# Mutating a minibinder against a siderophore-interacting protein

The target is the siderophore-interacting protein C-terminal domain-containing protein from Microbacteriaceae.

Target sequence: MFLDTREPALQPSATRILFAGDASSIDGIQTMLEVLPICARGQVFIEVDDASQMFPLETPGRVSVAWLDRSRRSGRPGTGEGCAPGMALERAVRAWLGEFFVDREALVDSDYVFWIGGEAGLAYDLRHDLAELFQAPTSTV

Starting binder sequence: GYSIEEAIEELKKKAKKVIETEDFIILIFKKGPILILFHRKKGSPKPWDIYLKLVLKLLKLYQ

Here is the predicted structure of the unmutated complex.
Amino acid sequence: MFLDTREPALQPSATRILFAGDASSIDGIQTMLEVLPICARGQVFIEVDDASQMFPLETPGRVSVAWLDRSRRSGRPGTGEGCAPGMALERAVRAWLGEFFVDREALVDSDYVFWIGGEAGLAYDLRHDLAELFQAPTSTV
Amino acid sequence: GYSIEEAIEELKKKAKKVIETEDFIILIFKKGPILILFHRKKGSPKPWDIYLKLVLKLLKLYQ
């Protein structure tokens, strides 16, 4: 049995990704996943109408995939409505970014590629939020 | 082939809007995604071969 320190800490930082979209984004996301190195890590979110649009998506082992199935999600509270197109995707991306930015100092020194597709309205809404998150100075004492 | 700088410039030409800061480039496309490319600070090792492969795939995707 072996215990060694062949950890990636002796190598340049690995590429980290966020690839997020809907069913129309799958071809683009697959194309980008194909060029990632084995040590890449990050997250893929794909919003789908139902489970029939899901399939085994090949990714590097440290890249997580979450299929956001609208048919199993609620819409606005109290309405009885289903999850509208884009709603699950936006919720997932915003939640992930919230956790991602807990350590803002790591963002400045990281190699990240974020690709956020889907409906054009969603893309524009997130642009402002992303620009604010990445441009805002951290507090100094 | 392309250098990473040449490939990024070609991708910028396809974008509807380009926002560029010291640390990142945001590309907004007419029908589709927001692409955010992060620059490591000067002096850090960079996986340029990985970035180049990604940018070249995106160029083909957004013909």
């Amino acid at each position: 049995m072996f215990l060694d320190t062949r950890e990636p800490a002796l190598q340049p930082s690995a590429t980290r990704i966020l690839f997020a979209g809907d069913a129309s984004s799958i071809d683009g996301i697959q194309t980008m996943l194909e060029v990632l190195p084995i040590c890449a890590r990050g997250q893929v979110f794909i919003e789908v109408d139902d489970a029939s649009q899901m399939f085994p998506l090949e990714t590097p082992g440290r890249v997580s995939v979450a299929w956001l199935d609208r048919s199993r999600r609620s819409g606005r509270p109290g309405t009885g409505e289903g999850c509208a197109p884009g709603m699950a995707l936006e919720r997932a991306v915003r939640a992930w970014l919230g956790e991602f930015f807990v350590d803002r100092e790591a963002l400045v020194d990281s190699d990240y590629v974020f690709w956020i597709g889907g409906e054009a309205g969603l893309a524009y809404d997130l642009r402002h939020d992303l620009a604010e998150l990445f441009q805002a100075p951290t507090s100094t004492v | 082939g392309y250098s990473i700088e040449e490939a990024i410039e070609e991708l910028k030409k396809k974008a509807k809007k380009v926002i560029e800061t010291e640390d990142f480039i945001i590309l907004i496309f007419k029908k589709g995604p927001i692409l955010i490319l992060f620059h490591r600070k000067k002096g850090s090792p960079k996986p340029w071969d990985i970035y180049l492969k990604l940018v070249l795939k995106l160029l083909k995707l957004y013909q």

Nothing here is measured: all structures and outcomes are computed predictions.

## Round 1

What do the binder mutations p.Pro33Asn and p.Phe38Lys do to affinity for the target?

They raise predicted affinity greatly, and this design becomes the reference, on which further mutations are made. In the binder's third strand, Pro33 rests on target Trp115, whereas Asn33 meets Gly117 and hydrogen-bonds to the Gly118 backbone. Binder Phe38 lies against target Tyr112, Phe114 and Phe134. Lys38 keeps Tyr112 and hydrogen-bonds to the backbone of target Val108 and Ser110, a loop that plausibly suits its amino group. The binder also shifts position, and this round cannot apportion the credit.

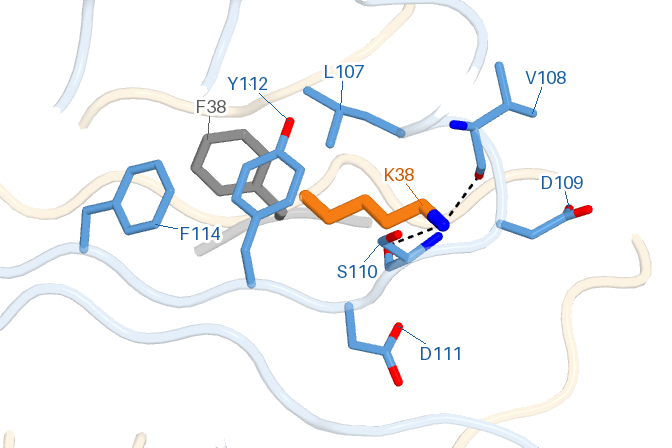
Binder p.Phe38Lys, old side chain gray and new one orange, with target residues including Val108, Ser110 and Tyr112 in blue. Here and below, any dashes link polar atoms that lie close in one sampled model; the text follows the consensus of the predictions, so the two can differ.

## Round 2

How does p.Ile36Tyr look for binding?

Poor: predicted binding deteriorates sharply, and the reference stays. Binder Ile36 pairs its backbone with target Phe114 and nestles against Phe114 and Phe134. Tyrosine keeps all this and adds a hydrogen bond to target Tyr112, so the contacts do not explain the loss. The larger ring may crowd this aromatic patch.

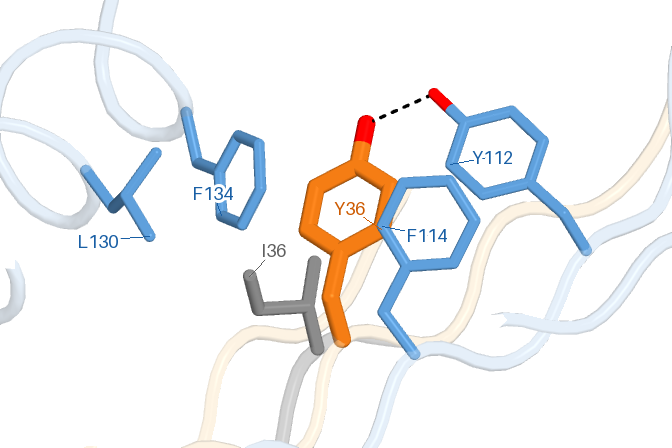
Binder p.Ile36Tyr with target Tyr112, Phe114, Leu130 and Phe134.

## Round 3

Do p.Ile36Met and p.Lys53Trp give the target a stronger partner than the reference?

No, a much weaker one is predicted, and both are dropped. Binder Met36, like tyrosine, keeps the isoleucine's contacts and adds target Tyr112. Binder Trp53 touches target Val35, as the lysine does, but nearby Leu54 and Leu58 lose target Leu36 and Trp115, respectively. The strand may prefer a β-branched residue at 36, though either mutation could be responsible.

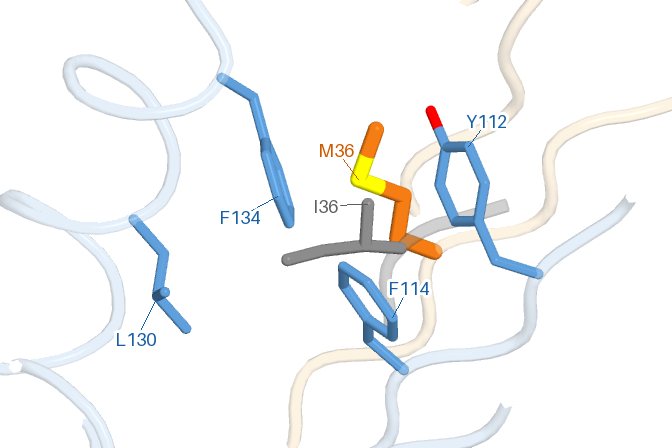
Binder p.Ile36Met with target Tyr112, Phe114, Leu130 and Phe134.

## Round 4

How do p.Ile26Val and p.Leu61Pro alter the way the binder recognises the target?

Modelled recognition worsens, so neither is kept. Binder position 26, in the second strand, touches target Phe134 with either side chain, while position 61 has no lasting contact before or after. Proline may disturb the end of the second helix, or the smaller valine may fit less snugly.

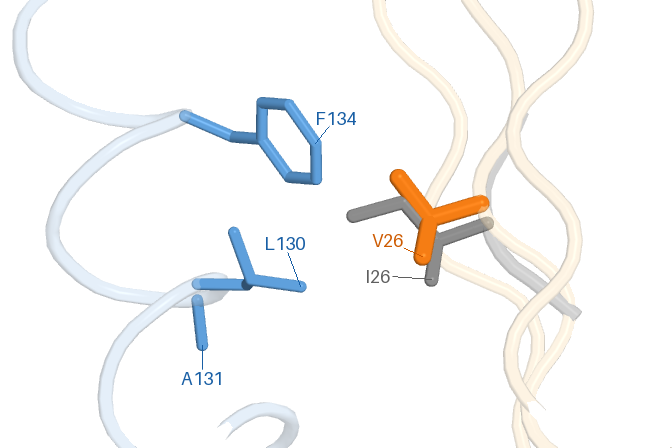
Binder p.Ile26Val with target Leu130, Ala131 and Phe134.

## Round 5

Does the binder bind the target better with p.Lys38Leu?

No, it is predicted to bind far worse, and lysine stays. Leucine still touches target Tyr112, but its hydrocarbon side chain cannot hydrogen-bond to the backbone of Val108 and Ser110. Losing those bonds is the likely cost, and binder Ile34 also parts from target Leu130.

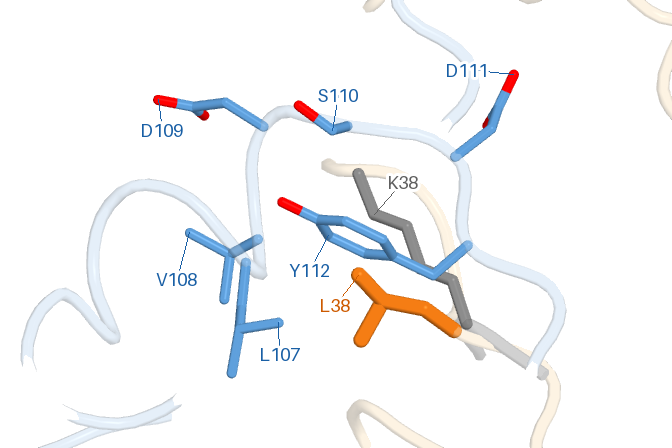
Binder p.Lys38Leu with target Leu107 through Tyr112.

## Round 6

What does p.Leu52Gly do to affinity for the target?

It raises predicted affinity greatly, joining Asn33 and Lys38 in a new reference. Neither residue at this position in the binder's second helix makes steady contact with the target, so the effect seems indirect. Elsewhere, binder Lys38 gains a backbone-to-backbone hydrogen bond with target Tyr112, binder Asn33 meets target Trp115, and binder Arg40 reaches target Asp109. Removing the leucine side chain may let the third strand settle more fully along the target's strand.

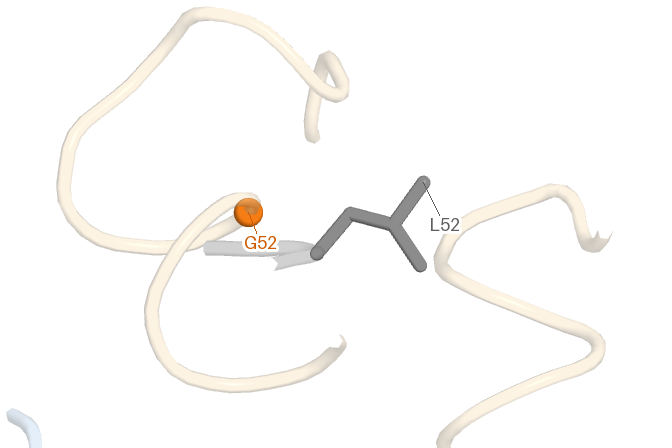
Binder p.Leu52Gly, with no target residue near enough to draw.

## Round 7

How does p.Lys38Phe look for binding?

Poor: computed binding falls steeply, and the reference stands. The restored phenylalanine touches only target Val113, giving up the bonds to the Val108 and Ser110 backbone and the pairing with Tyr112. This isolates a mutation from round 1 and shows that Lys38 matters in the present design. Both hydrophobic replacements fare badly, suggesting that the site needs a hydrogen-bond donor.

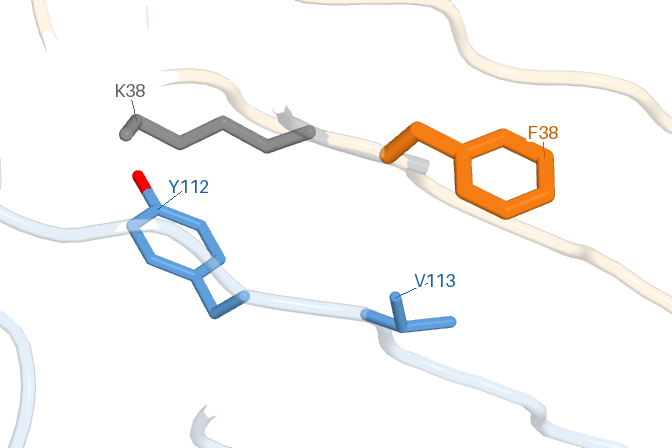
Binder p.Lys38Phe with target Tyr112 and Val113, the old binder overlaid on the new pose.

## Round 8

Does p.Ile50Phe give the target a stronger partner than the reference?

No, a weaker one is expected, so isoleucine remains. Binder Ile50, in the second helix, sits against target Thr15, Pro37 and Ala40. Phenylalanine trades Ala40 for Leu36, the binder moves, and its Lys38 loses the backbone pairing with target Tyr112. The ring may be too bulky to fit without displacing the binder.

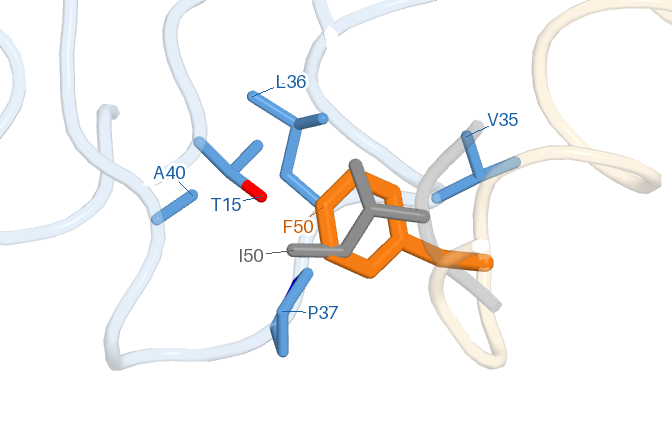
Binder p.Ile50Phe with target Thr15, Leu36, Pro37 and Ala40.

## Round 9

How does p.Lys53Met alter recognition of the target?

Predicted recognition worsens, and the mutation is discarded. Both side chains lean on target Val35 from the second helix, so the local contacts offer no explanation. Farther away, binder Lys38 gains a salt bridge to target Asp111, while binder Arg40 loses its backbone hydrogen bond to that residue and its contact with Asp109.

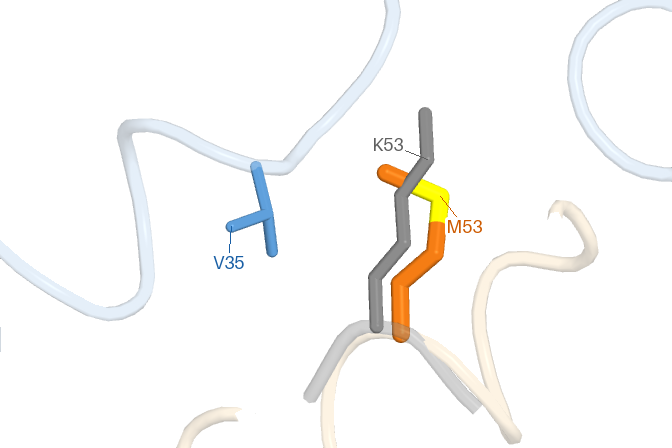
Binder p.Lys53Met with target Val35.

## Round 10

Does the binder bind better with p.Arg40Tyr?

No, modelled binding is worse, and arginine stays. From a binder loop, Arg40 lies along target Asp109, Ser110 and Asp111, forming a salt bridge with Asp111. Tyrosine touches and hydrogen-bonds to Asp111 alone, and the binder shifts. A neutral ring probably complements this acidic loop less well than a positive charge.

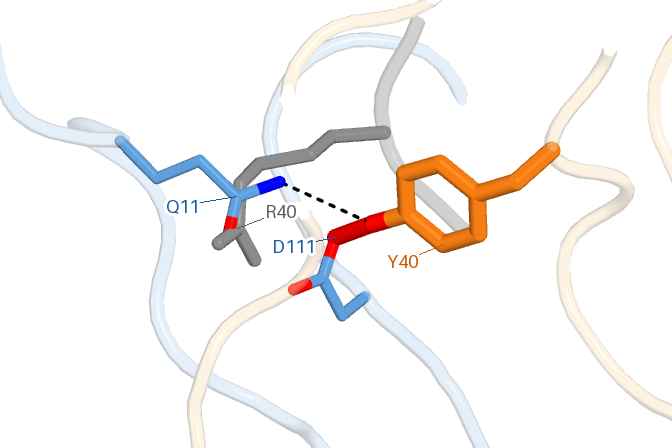
Binder p.Arg40Tyr with target Gln11 and Asp111, the old binder overlaid on the new pose.

## Round 11

What do p.Ile4Phe and p.Leu54Lys do to affinity?

They reduce predicted affinity severely, and neither is kept. Binder Ile4, in the first helix, has no regular target contact, whereas Leu54 sits among target Phe19, Met32, Val35, Leu36 and Val113. The variant cannot be placed reliably, so its contacts are unknown. Burying a charge in that hydrophobic pocket is a plausible cause, although Phe4 may contribute.

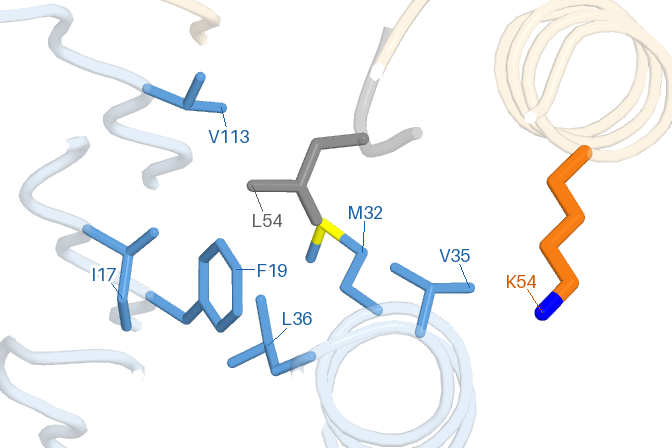
Binder p.Leu54Lys, overlaid on the earlier pose, with target Phe19, Met32, Val35, Leu36 and Val113.

## Round 12

How does p.His39Asp look for binding?

Unfavorable: predicted binding deteriorates, so histidine remains. Binder His39, just past the third strand, rests against target Asp111. Aspartate puts another negative charge beside that residue, and repulsion probably accounts for the loss.

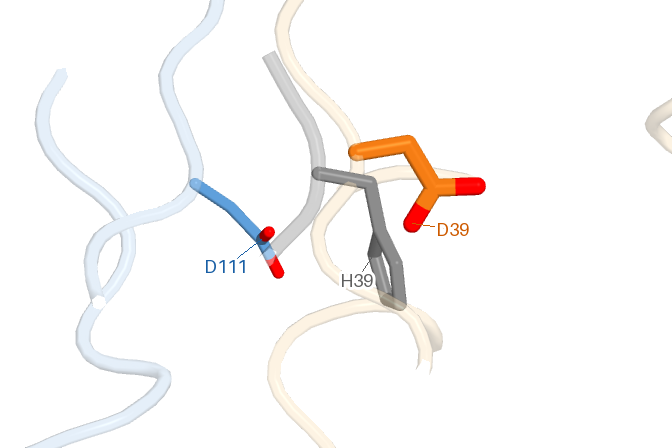
Binder p.His39Asp with target Asp111.

## Round 13

Do p.Leu35Phe and p.Lys53Arg give the target a stronger partner?

No, the prediction is a weaker one, and the reference holds. In the binder's third strand, Leu35 lies on target Trp115, whereas Phe35 meets Val113, which binder Leu37 no longer touches. Binder Arg53 keeps target Val35 and adds a hydrogen bond to its backbone. Disturbed strand packing may outweigh that bond, but the mutations are not tested separately.

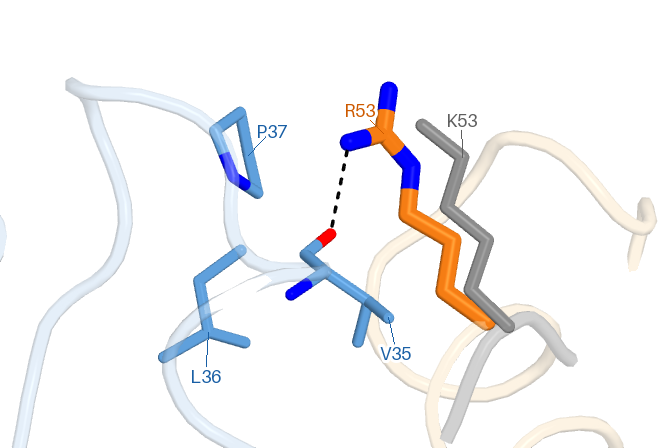
Binder p.Lys53Arg with target Val35, Leu36 and Pro37.

## Round 14

How do p.Leu58Met and p.Tyr62Phe alter recognition?

Computed recognition worsens greatly, and both are dropped. Binder Met58 keeps the leucine's contacts with target Met32 and Trp115 and adds Val113. At the end of the same helix, Phe62 touches target Trp115 but lacks the hydroxyl for tyrosine's hydrogen bond to it. That lost bond or methionine's greater flexibility could explain the decline.

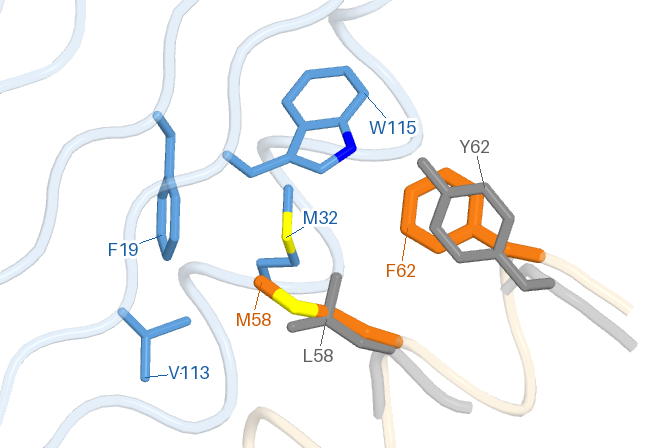
Binder p.Leu58Met and p.Tyr62Phe with target Phe19, Met32, Val113 and Trp115.

## Round 15

Does the binder bind better with p.Phe24Ile and p.Leu54Glu?

No, it is expected to bind worse, and neither is adopted. Binder loop residue Phe24 touches target Tyr112 and Phe134, while isoleucine keeps only Phe134. Binder Glu54 loses the leucine's hydrophobic contacts, and the binder repositions, bringing its Ile4 and Ala7 onto target Val35. As in round 11, the pocket appears to reject a charge, though the accompanying mutation leaves some doubt.

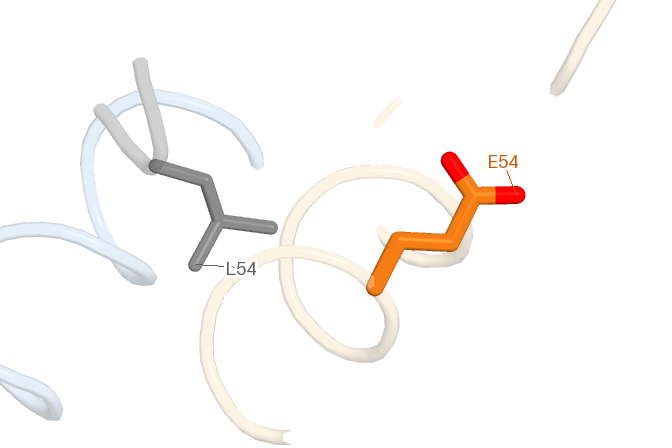
Binder p.Leu54Glu, the old binder overlaid on the new pose, with no target residue near enough to draw.

## Round 16

What do p.Leu37Trp and p.Leu54Tyr do to affinity?

They cut predicted affinity sharply, leaving the reference unchanged. Both binder leucines touch target Val113, one from the third strand and the other from the second helix. No trustworthy arrangement emerges for the variant. The large aromatic rings may overfill this space, but neither can be blamed alone.

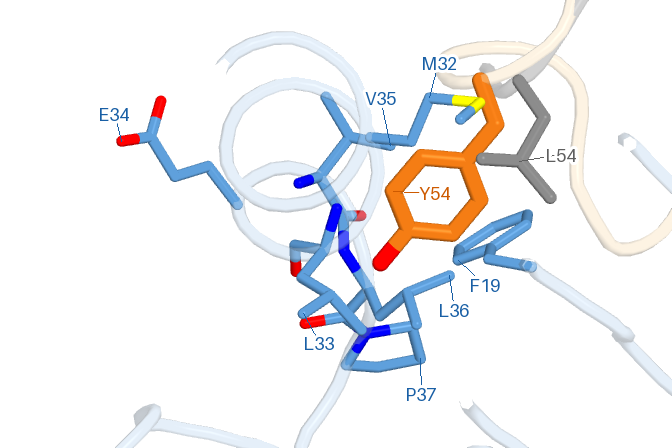
Binder p.Leu54Tyr, overlaid on the earlier pose, with target Phe19 and Met32 through Pro37.

## What the target wants from a binder

The best design is the round 6 reference, carrying p.Pro33Asn, p.Phe38Lys and p.Leu52Gly. It is predicted to bind far better than the start, with a confidently modelled interface.

Final binder sequence: GYSIEEAIEELKKKAKKVIETEDFIILIFKKGNILILKHRKKGSPKPWDIYGKLVLKLLKLYQ

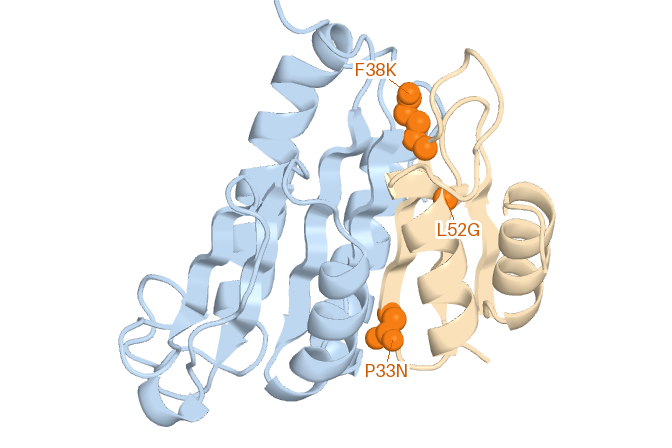
The final complex, target pale blue and binder pale orange, with side chains that differ from the start as orange spheres.

The predictions favor a binder strand whose residues 34, 36 and 38 pair with the backbone of target Ile116, Phe114 and Tyr112. Isoleucine suits position 36 better than tyrosine. Beside the target's acidic loop, they favor binder Lys38 for backbone hydrogen bonds and Arg40 for a salt bridge.

On the binder's second helix, they favor aliphatic Ile50, Leu54 and Leu58 against the hydrophobic surface around target Met32, Pro37 and Val113. They also prefer lysine at 53 and glycine at 52, although the latter makes no steady contact. Binder Leu35, Leu37 and the hydrogen-bonding Tyr62 cover target Val113 and Trp115, but support for these, as for Leu54 and Leu58, comes only from paired mutations.

The predictions argue against hydrophobic residues at binder position 38, a negative charge at 39, losing the positive charge at 40, bulky rings at 36 or 50 and, less certainly, charged or oversized side chains at 54.